Recognition of Hahella sulfurtransferase TusC by a nanobody

Target, sulfurtransferase TusC from Hahella: MSAKRLLFVFSNSPFGNALGAEGLDAVLAASVFDQDVTLIFQLDGIYQLMKDGDTADIGIKDHRKGFKALEMYGVDTILVDAMDMEARGITESQLAIPAQPVDRTKITETIHQADAIFTF

Starting nanobody, numbered sequentially along the chain: QVQLVESGGGLVQPGGSLRLSCAASGFTVLLHRMYWVRQAPGKGPEWLSHMKPFTGSTKYTDSVKGRFTISRDNAKNTLYLQMNSLKPDDTAVYYCVAKKRWTIDIYYWGQGTQVTVSS

Predicted complex (target, then binder):
């Protein structure tokens, strides 16, 4: 039986930084168990990817530290809803973590292929 | 500039072995999800095996599990495929492939190396 496909969806700008940090911890834990992990940022969750001050405000304290943790645990697939970026006037260059803008069709396909989905 | 160069292909008899090499430049094999893909004449590509970035965890398709072994040498920035118990059905062009980090569907491909299993 192949590894589970786990999807971590960040849709909210959480109150304080605990929810963003809890999401990152859950991703790292799943990665230790050799699961296939994909991160999706959509809606206001996109602000969790923004450089500097926005990262601190939405629970990712230092984007370089979070980025290094993802690297060390082999996480290599990070998607962002392109329509939600456009609606918020956000460009790829404003993101602190390299993420692939994808359309809604790709989001839907990714969700349908997931074995479990966790939201934050 | 990203480049993947495969070598080690050739003609081999059924039951034989070959080891393919993939020399990578322009990126670090350790940090990328790496694949071996083969394409037989008249068929679509078959994604045989991959190695997870950093951790090195491996997966194999059923057709090669137990016969093929993917590995890497991080000091040489090189990926390998050890192929044992080769069958005529293994005849194909074998490609080394790297996934672009942080993406779901963007890949860098080598030129491929021909493997022919025939009496």
């Amino acid at each position: 039986m192949s590894a589970k496909r786990l999807l971590f969806v960040f849709s909210n700008s959480p109150f304080g930084n605990a929810l963003g940090a809890e999401g990152l911890d859950a991703v790292l834990a799943a990665s230790v168990f050799d699961q296939d992990v994909t991160l999706i940022f959509q809606l206001d969750g996109i602000y969790q990817l923004m450089k500097d001050g926005d990262t601190a405000d939405i629970g990712i304290k230092d984007h370089r530290k979070g980025f290094k943790a993802l690297e060390m645990y082999g996480v290599d697939t990070i998607l962002v809803d392109a329509m939600d970026m456009e609606a918020r006037g956000i460009t790829e260059s404003q993101l602190a973590i390299p993420a692939q803008p994808v359309d809604r069709t790709k989001i839907t396909e990714t969700i349908h292929q997931a074995d479990a989905i966790f939201t934050f | 500039q990203v480049q993947l160069v495969e070598s080690g292909g050739g003609l081999v008899q059924p039951g034989g072995s070959l080891r393919l090499s993939c020399a990578a430049s322009g990126f670090t094999v350790l940090l990328h999800r790496m694949y071996w893909v083969r394409q037989a004449p008249g068929k679509g590509p078959e994604w045989l095996s991959h190695m997870k970035p950093f951790t090195g965890s491996t997966k194999y398709t059923d057709s090669v599990k137990g016969r093929f072994t993917i590995s890497r040498d991080n000091a040489k920035n090189t990926l390998y495929l050890q192929m044992n118990s080769l069958k005529p059905d293994d005849t194909a062009v074998y490609y080394c492939v790297a996934k672009k980090r942080w993406t779901i569907d963007i890949y860098y491909w080598g030129q491929g190396t021909q493997v022919t299993v025939s009496s």

All structures and outcomes described here are predictions from a structural model, and none has been verified by experiment.

(1) The predicted effect of R33K/T103H was strongly negative relative to the starting design, which served as the reference. Binder Arg33, in CDR1, had formed a salt bridge with target Asp76, while Thr103, in CDR3, had rested against target Gln100. The mutant could not be placed reliably on TusC. Lysine keeps the charge but lacks arginine's broad hydrogen-bonding group, and histidine is bulkier than threonine, so either may have fitted poorly.

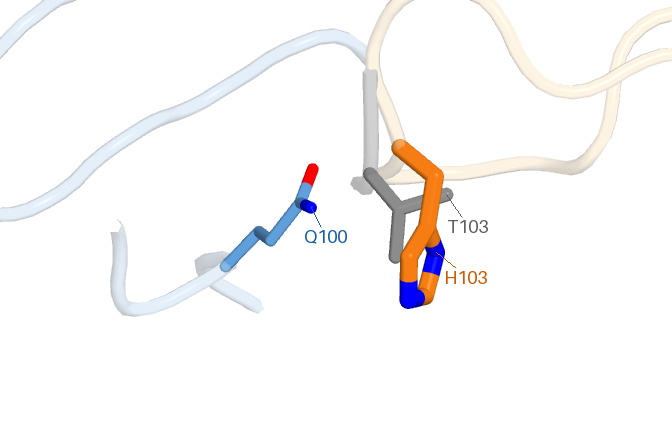
T103H beside target Gln100, with the old side chain in gray, the new one in orange and the target in blue. Throughout, dashed lines are the polar contacts of just the one model drawn; only those that persist from model to model count as bonds in the text.

(2) Mutant T55S/I104L ranked worse than the reference. In CDR2, Thr55 had leaned on target Tyr73, whereas serine, a methyl group smaller, made no lasting contact. In CDR3, Leu104 preserved isoleucine's packing against target Thr77, Leu79 and Lys106 and its backbone hydrogen bond to Gln100. Binder Phe54 gained contact with target Glu71. The loss at position 55 offers a possible explanation, although leucine's different branching may also have mattered.

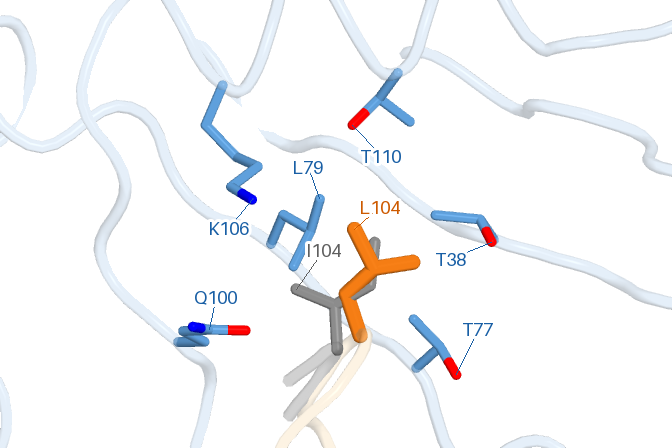
I104L among target residues including Thr77, Leu79, Gln100 and Lys106.

(3) The CDR2 pair T55N/S57K underperformed in silico. It replaced the threonine lying against target Tyr73 and the serine hydrogen-bonded to target Asp34. A lysine near an aspartate might seem attractive, but no dependable binding geometry emerged. Its long chain may have been unsuited to a gap that serine could span, or asparagine may have packed less well than threonine.

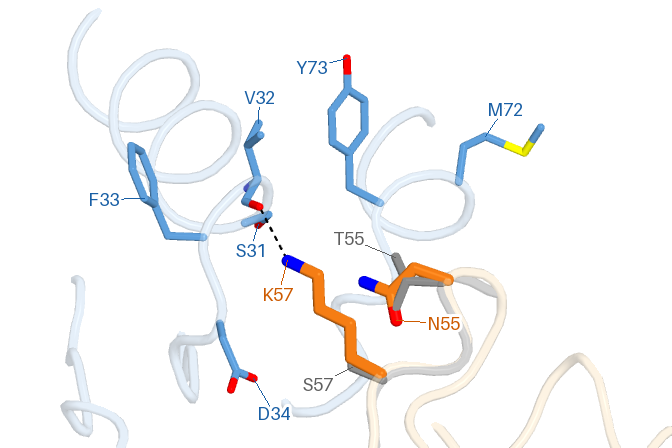
T55N/S57K with target Ser31 to Asp34, Met72 and Tyr73.

(4) R101E/D105T was predicted to impair binding severely. In the reference CDR3, Arg101 made a salt bridge with Glu71 on a target helix, and Asp105 paired with target Lys106 while hydrogen-bonding to Gln100. The mutant's contacts were uncertain. Reversing one charge and removing the other probably spoiled the electrostatic match, with like charges now liable to meet at target Glu71.

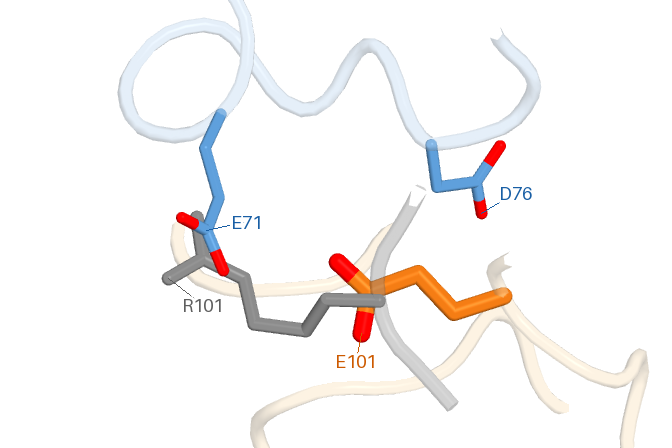
R101E near target Glu71 and Asp76.

(5) With F54L/R101P, the modelled interaction became much weaker. Binder Phe54 had lain against target Met72, next to the salt bridge between binder Arg101 and target Glu71. The model found no convincing arrangement for the mutant. Proline cannot supply that bridge and restricts the backbone, so it may have distorted CDR3, although a cost from leucine at position 54 could not be excluded.

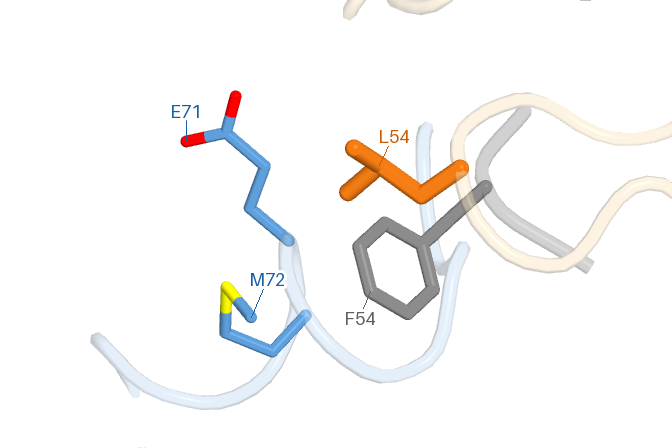
F54L beside target Glu71 and Met72.

(6) The predicted effect of K52R/W102F was neutral, and the reference was retained. Lys52, in CDR2, had touched target Gly74 and formed a salt bridge with Asp34. Arginine kept the bridge, gave up the glycine contact and hydrogen-bonded to the backbone of target Ser31. In CDR3, Phe102 lost tryptophan's contact with target Phe67 but still lay against Glu71, Asp76, Ile78 and Pro98. Its main-chain hydrogen bonds with target Asp76 and Ile78 also survived, suggesting that a smaller ring could support the same backbone pairing.

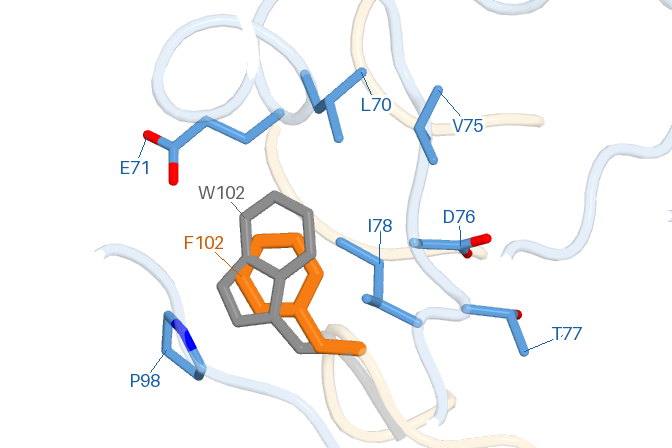
W102F with target residues including Glu71, Asp76, Ile78 and Pro98.

(7) Mutant K59L/I104S ranked far worse. Lys59, in CDR2, had formed a salt bridge with target Asp34, and binder Ile104 had covered Thr77 and Leu79 on a target strand. Serine offers little nonpolar surface for such a patch, which is a plausible cause. The mutant had no reliable placement, however, and the cost of removing the lysine could not be separated out.

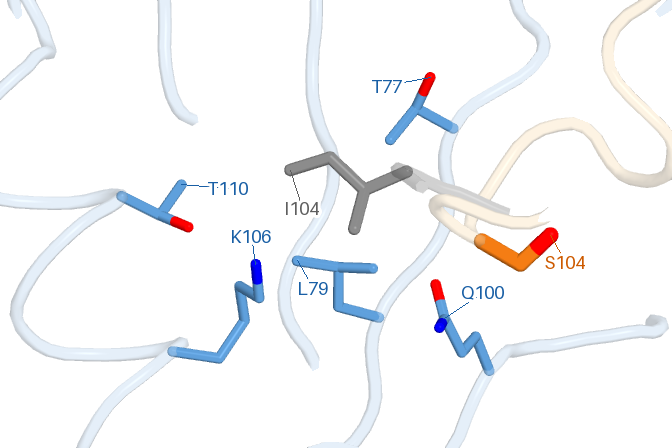
I104S superimposed on the reference pose, near target Thr77, Leu79 and Lys106.

(8) A large negative effect was predicted for P53E/D105S. Pro53, in CDR2, had fitted against Gly74 and Asp76 in a target loop. Glutamate would bring a negative charge to this already acidic spot, while serine at binder position 105 would forfeit the salt bridge to target Lys106. Both explanations remained inferences, since the mutant complex was poorly defined.

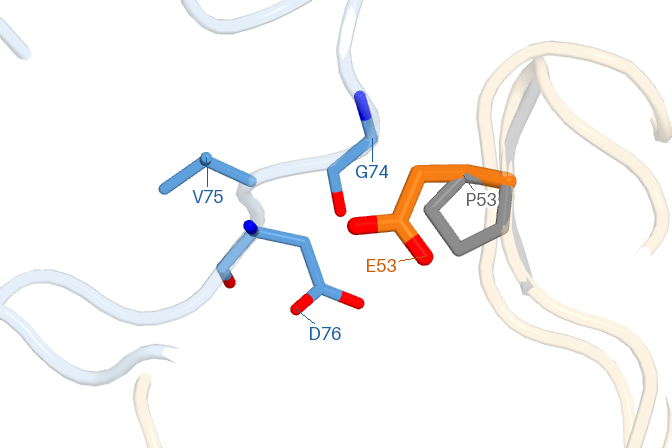
P53E overlaid on the reference pose, beside target Gly74, Val75 and Asp76.

(9) T103S/I104V weakened the modelled interaction. Each mutation trimmed one carbon from a CDR3 side chain: Thr103 had contacted target Gln100, and Ile104 had reached target Thr77, Leu79 and Lys106. The new contacts could not be assigned with confidence. Because packing depends on close approach, even these conservative changes may have left the loop fitting too loosely.

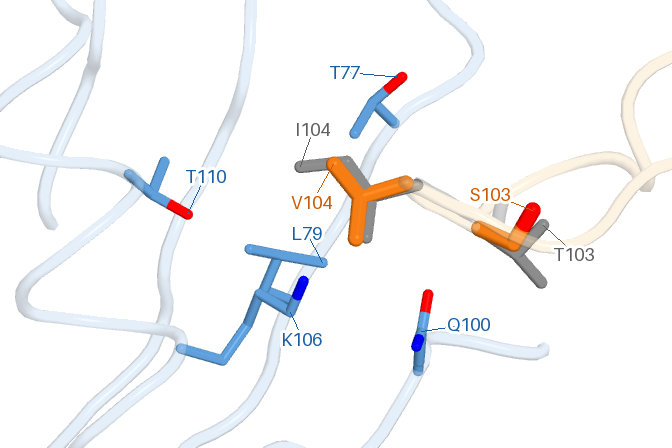
T103S/I104V with target Thr77, Leu79, Gln100, Lys106 and Thr110.

(10) In silico, I104T/D105G underperformed by a wide margin. The original binder residues had both engaged target Lys106, isoleucine through packing and aspartate through charge. No trustworthy pose was obtained for their replacements. Threonine is smaller and more polar than isoleucine, and glycine removes the carboxylate while loosening the backbone, so both kinds of recognition probably suffered.

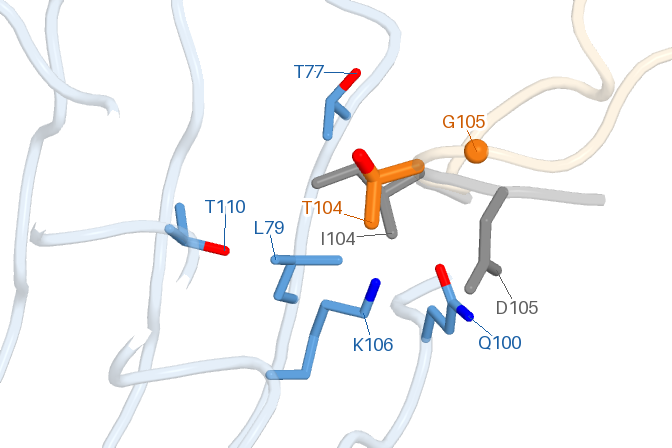
I104T/D105G near target Thr77, Leu79, Gln100 and Lys106.

(11) P53T/W102Y was predicted to impair binding. Binder Pro53 had met target Gly74 and Asp76, and binder Trp102 had occupied the site around target Ile78 and Pro98. The mutant's binding mode was unresolved. Since phenylalanine had been accommodated in mutant 6, a smaller ring alone seemed an unlikely cause. Tyrosine's hydroxyl or the loss of proline's rigidity was more plausible.

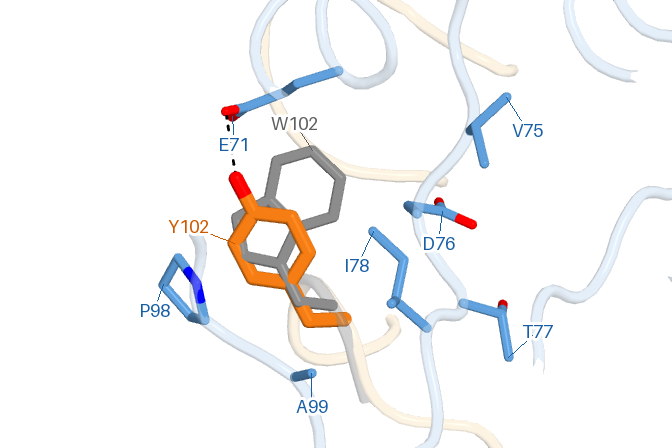
W102Y among target residues including Glu71, Asp76, Ile78 and Pro98.

(12) F54I/T55R was predicted to improve binding and became the new reference. Binder Ile54 settled against target Gly74, whereas phenylalanine had contacted Met72. Binder Arg55 exchanged threonine's packing against target Tyr73 for hydrogen bonds to the backbones of Ser31 and Tyr73, and lay along Val32. Arginine's length and hydrogen-bond donors probably suited it to linking these helical segments, although neither mutation was tested alone. Nearby, binder Lys52 gained a salt bridge with target Asp36 and a hydrogen bond to the Asp34 backbone, while binder Lys59 lost its bridge to Asp34.

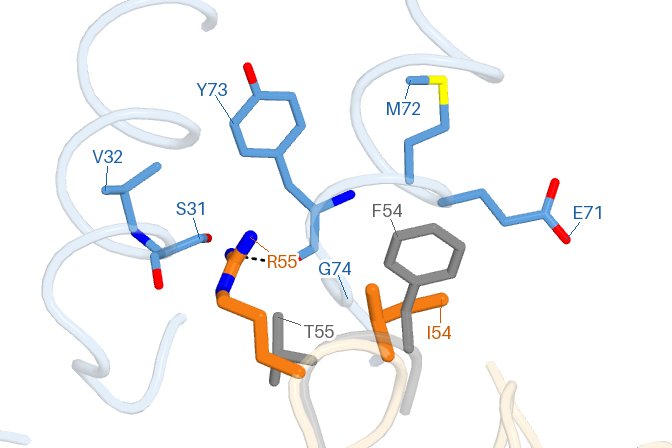
F54I/T55R with target Ser31, Val32 and Glu71 to Gly74.

(13) Against this reference, R55H/D105G ranked far worse. Histidine is shorter than arginine and mostly uncharged, so it probably could not reproduce the bonds to the backbones of target Ser31 and Tyr73. Glycine again removed the binder side chain that engaged target Gln100 and Lys106, as in mutant 10. Without a credible model of the complex, the loss could not be apportioned.

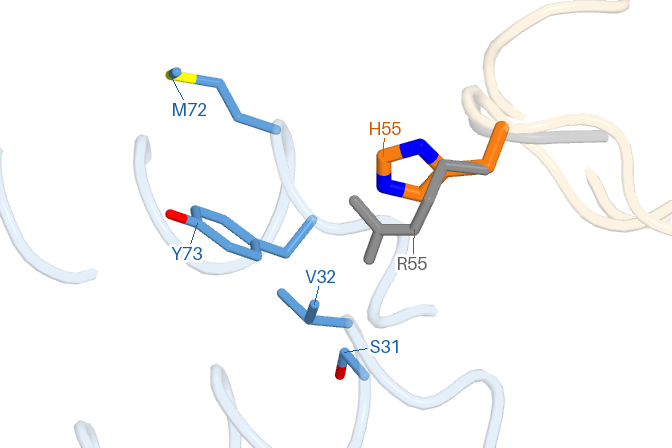
R55H placed on the reference pose, near target Ser31, Val32, Met72 and Tyr73.

(14) The modelled interaction weakened sharply with K99H/R101L. In the reference CDR3, Lys99 lay against target Asp76 and hydrogen-bonded to its backbone and to Thr77, while Arg101 paired with target Glu71. Where the replacements would sit was unclear. Removing these positive charges probably left the loop a poor complement to the acidic surface opposite.

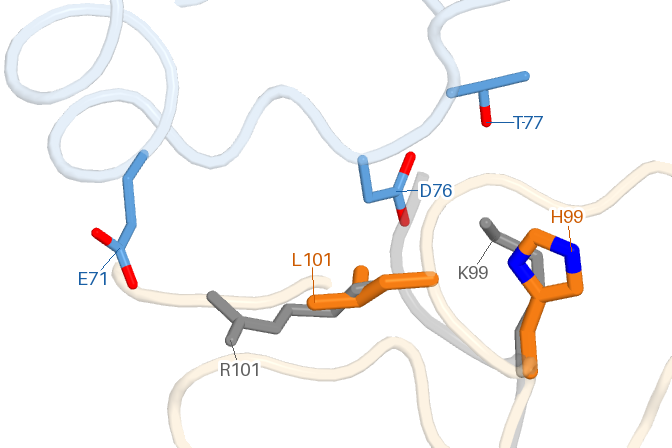
K99H/R101L superimposed on the reference pose, with target Glu71, Asp76 and Thr77.

(15) For I54V/K99N, the predicted effect was strongly negative. Valine shortened the binder side chain touching target Gly74, and asparagine lacked the reach and charge that lysine had brought to target Asp76 and Thr77. The mutant adopted no well-defined pose. Together with mutant 14, this suggested a need for binder Lys99, though a second mutation was present each time.

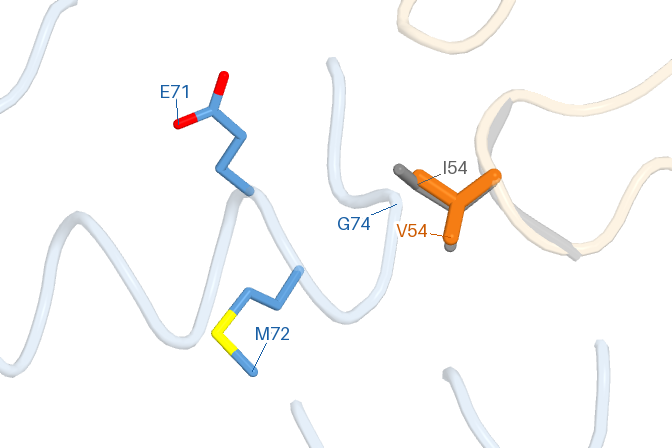
I54V overlaid on the reference pose, beside target Glu71, Met72 and Gly74.

(16) K59H/W102F outperformed the reference in silico, and both mutations were carried forward. Binder Lys59 had by now only grazed target Ser2, and histidine made no persistent contact. Binder Phe102 behaved as in mutant 6, losing target Phe67 while retaining the other packing and the main-chain bonds to Asp76 and Ile78. These contacts did not explain the gain.

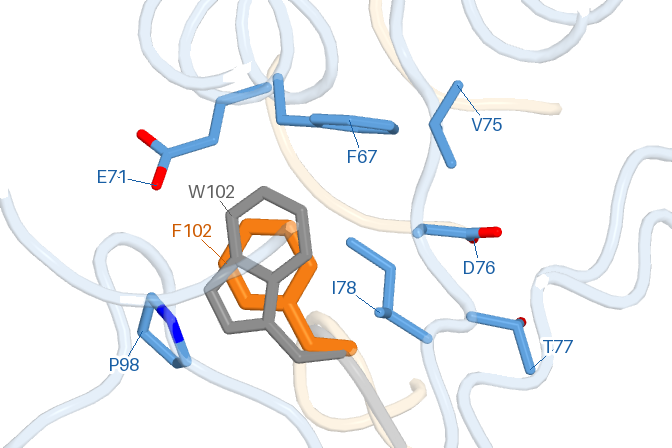
W102F with target residues including Phe67, Glu71, Asp76, Ile78 and Pro98.

(17) With S57N/T58K, the modelled interaction became stronger, and the mutant became the reference. Binder Asn57 rested against target Asp34 in place of serine's hydrogen bond, and binder His59 now hydrogen-bonded to that aspartate. Neither threonine nor lysine at CDR2 position 58 made a sustained contact. The benefit may have come from rearrangement around target Asp34, or from added positive charge near an acidic surface.

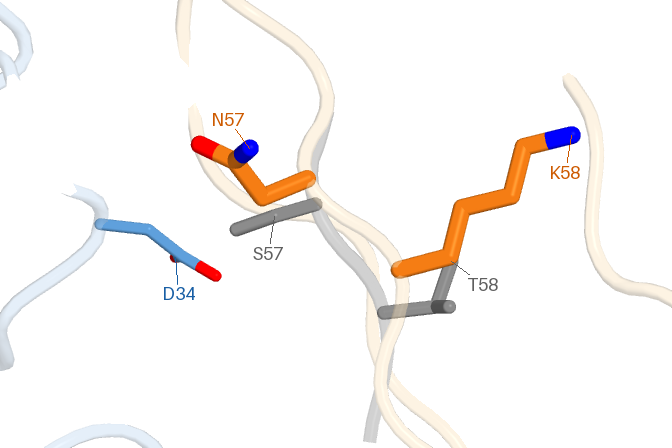
S57N/T58K near target Asp34.

The best design carried F54I/T55R/S57N/T58K/K59H/W102F and ranked far better than the start, with a confidently predicted interface. Its sequence was: QVQLVESGGGLVQPGGSLRLSCAASGFTVLLHRMYWVRQAPGKGPEWLSHMKPIRGNKHYTDSVKGRFTISRDNAKNTLYLQMNSLKPDDTAVYYCVAKKRFTIDIYYWGQGTQVTVSS

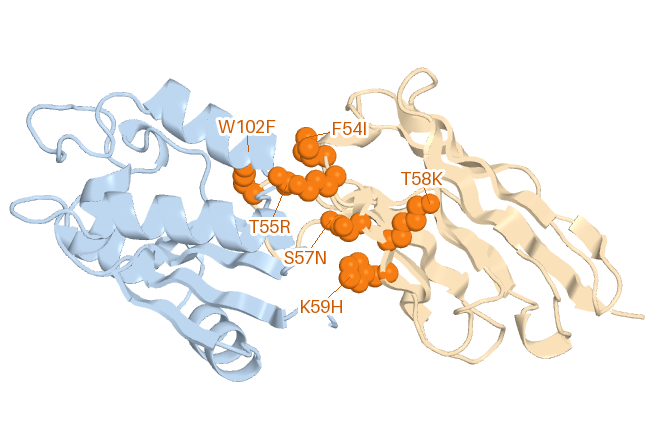
The final complex, with TusC in pale blue, the nanobody in pale orange and the side chains that differ from the start as orange spheres.

The predictions favored a binder that met the acidic residues of TusC with positive side chains. In the final model, binder Arg33 paired with target Asp36 and Asp76, Lys52 with target Asp34 and Asp36, Lys99 with target Asp76, and Arg101 with target Glu71. Binder Asp105 supplied the opposite charge for target Lys106.

In CDR3, the preferred arrangement placed phenylalanine or tryptophan at position 102, with its backbone paired to target Asp76 and Ile78, followed by Thr103 against target Gln100 and Ile104 over target Thr77 and Leu79. In CDR2, it combined nonpolar Pro53 and Ile54 around target Gly74, a long Arg55 reaching target Val32, and polar Asn57 and His59 at target Asp34. The hydrogen bonds first made by Arg55 were absent from the final model, so their importance was less certain.

Because the mutations came in pairs, these preferences are inferences about individual positions. Every predicted gain involved CDR2 and left the charged residues of CDR3 intact. The predictions argued against removing or reversing those charges, making binder position 104 smaller or more polar, and replacing Pro53, particularly with an acidic residue facing target Asp76.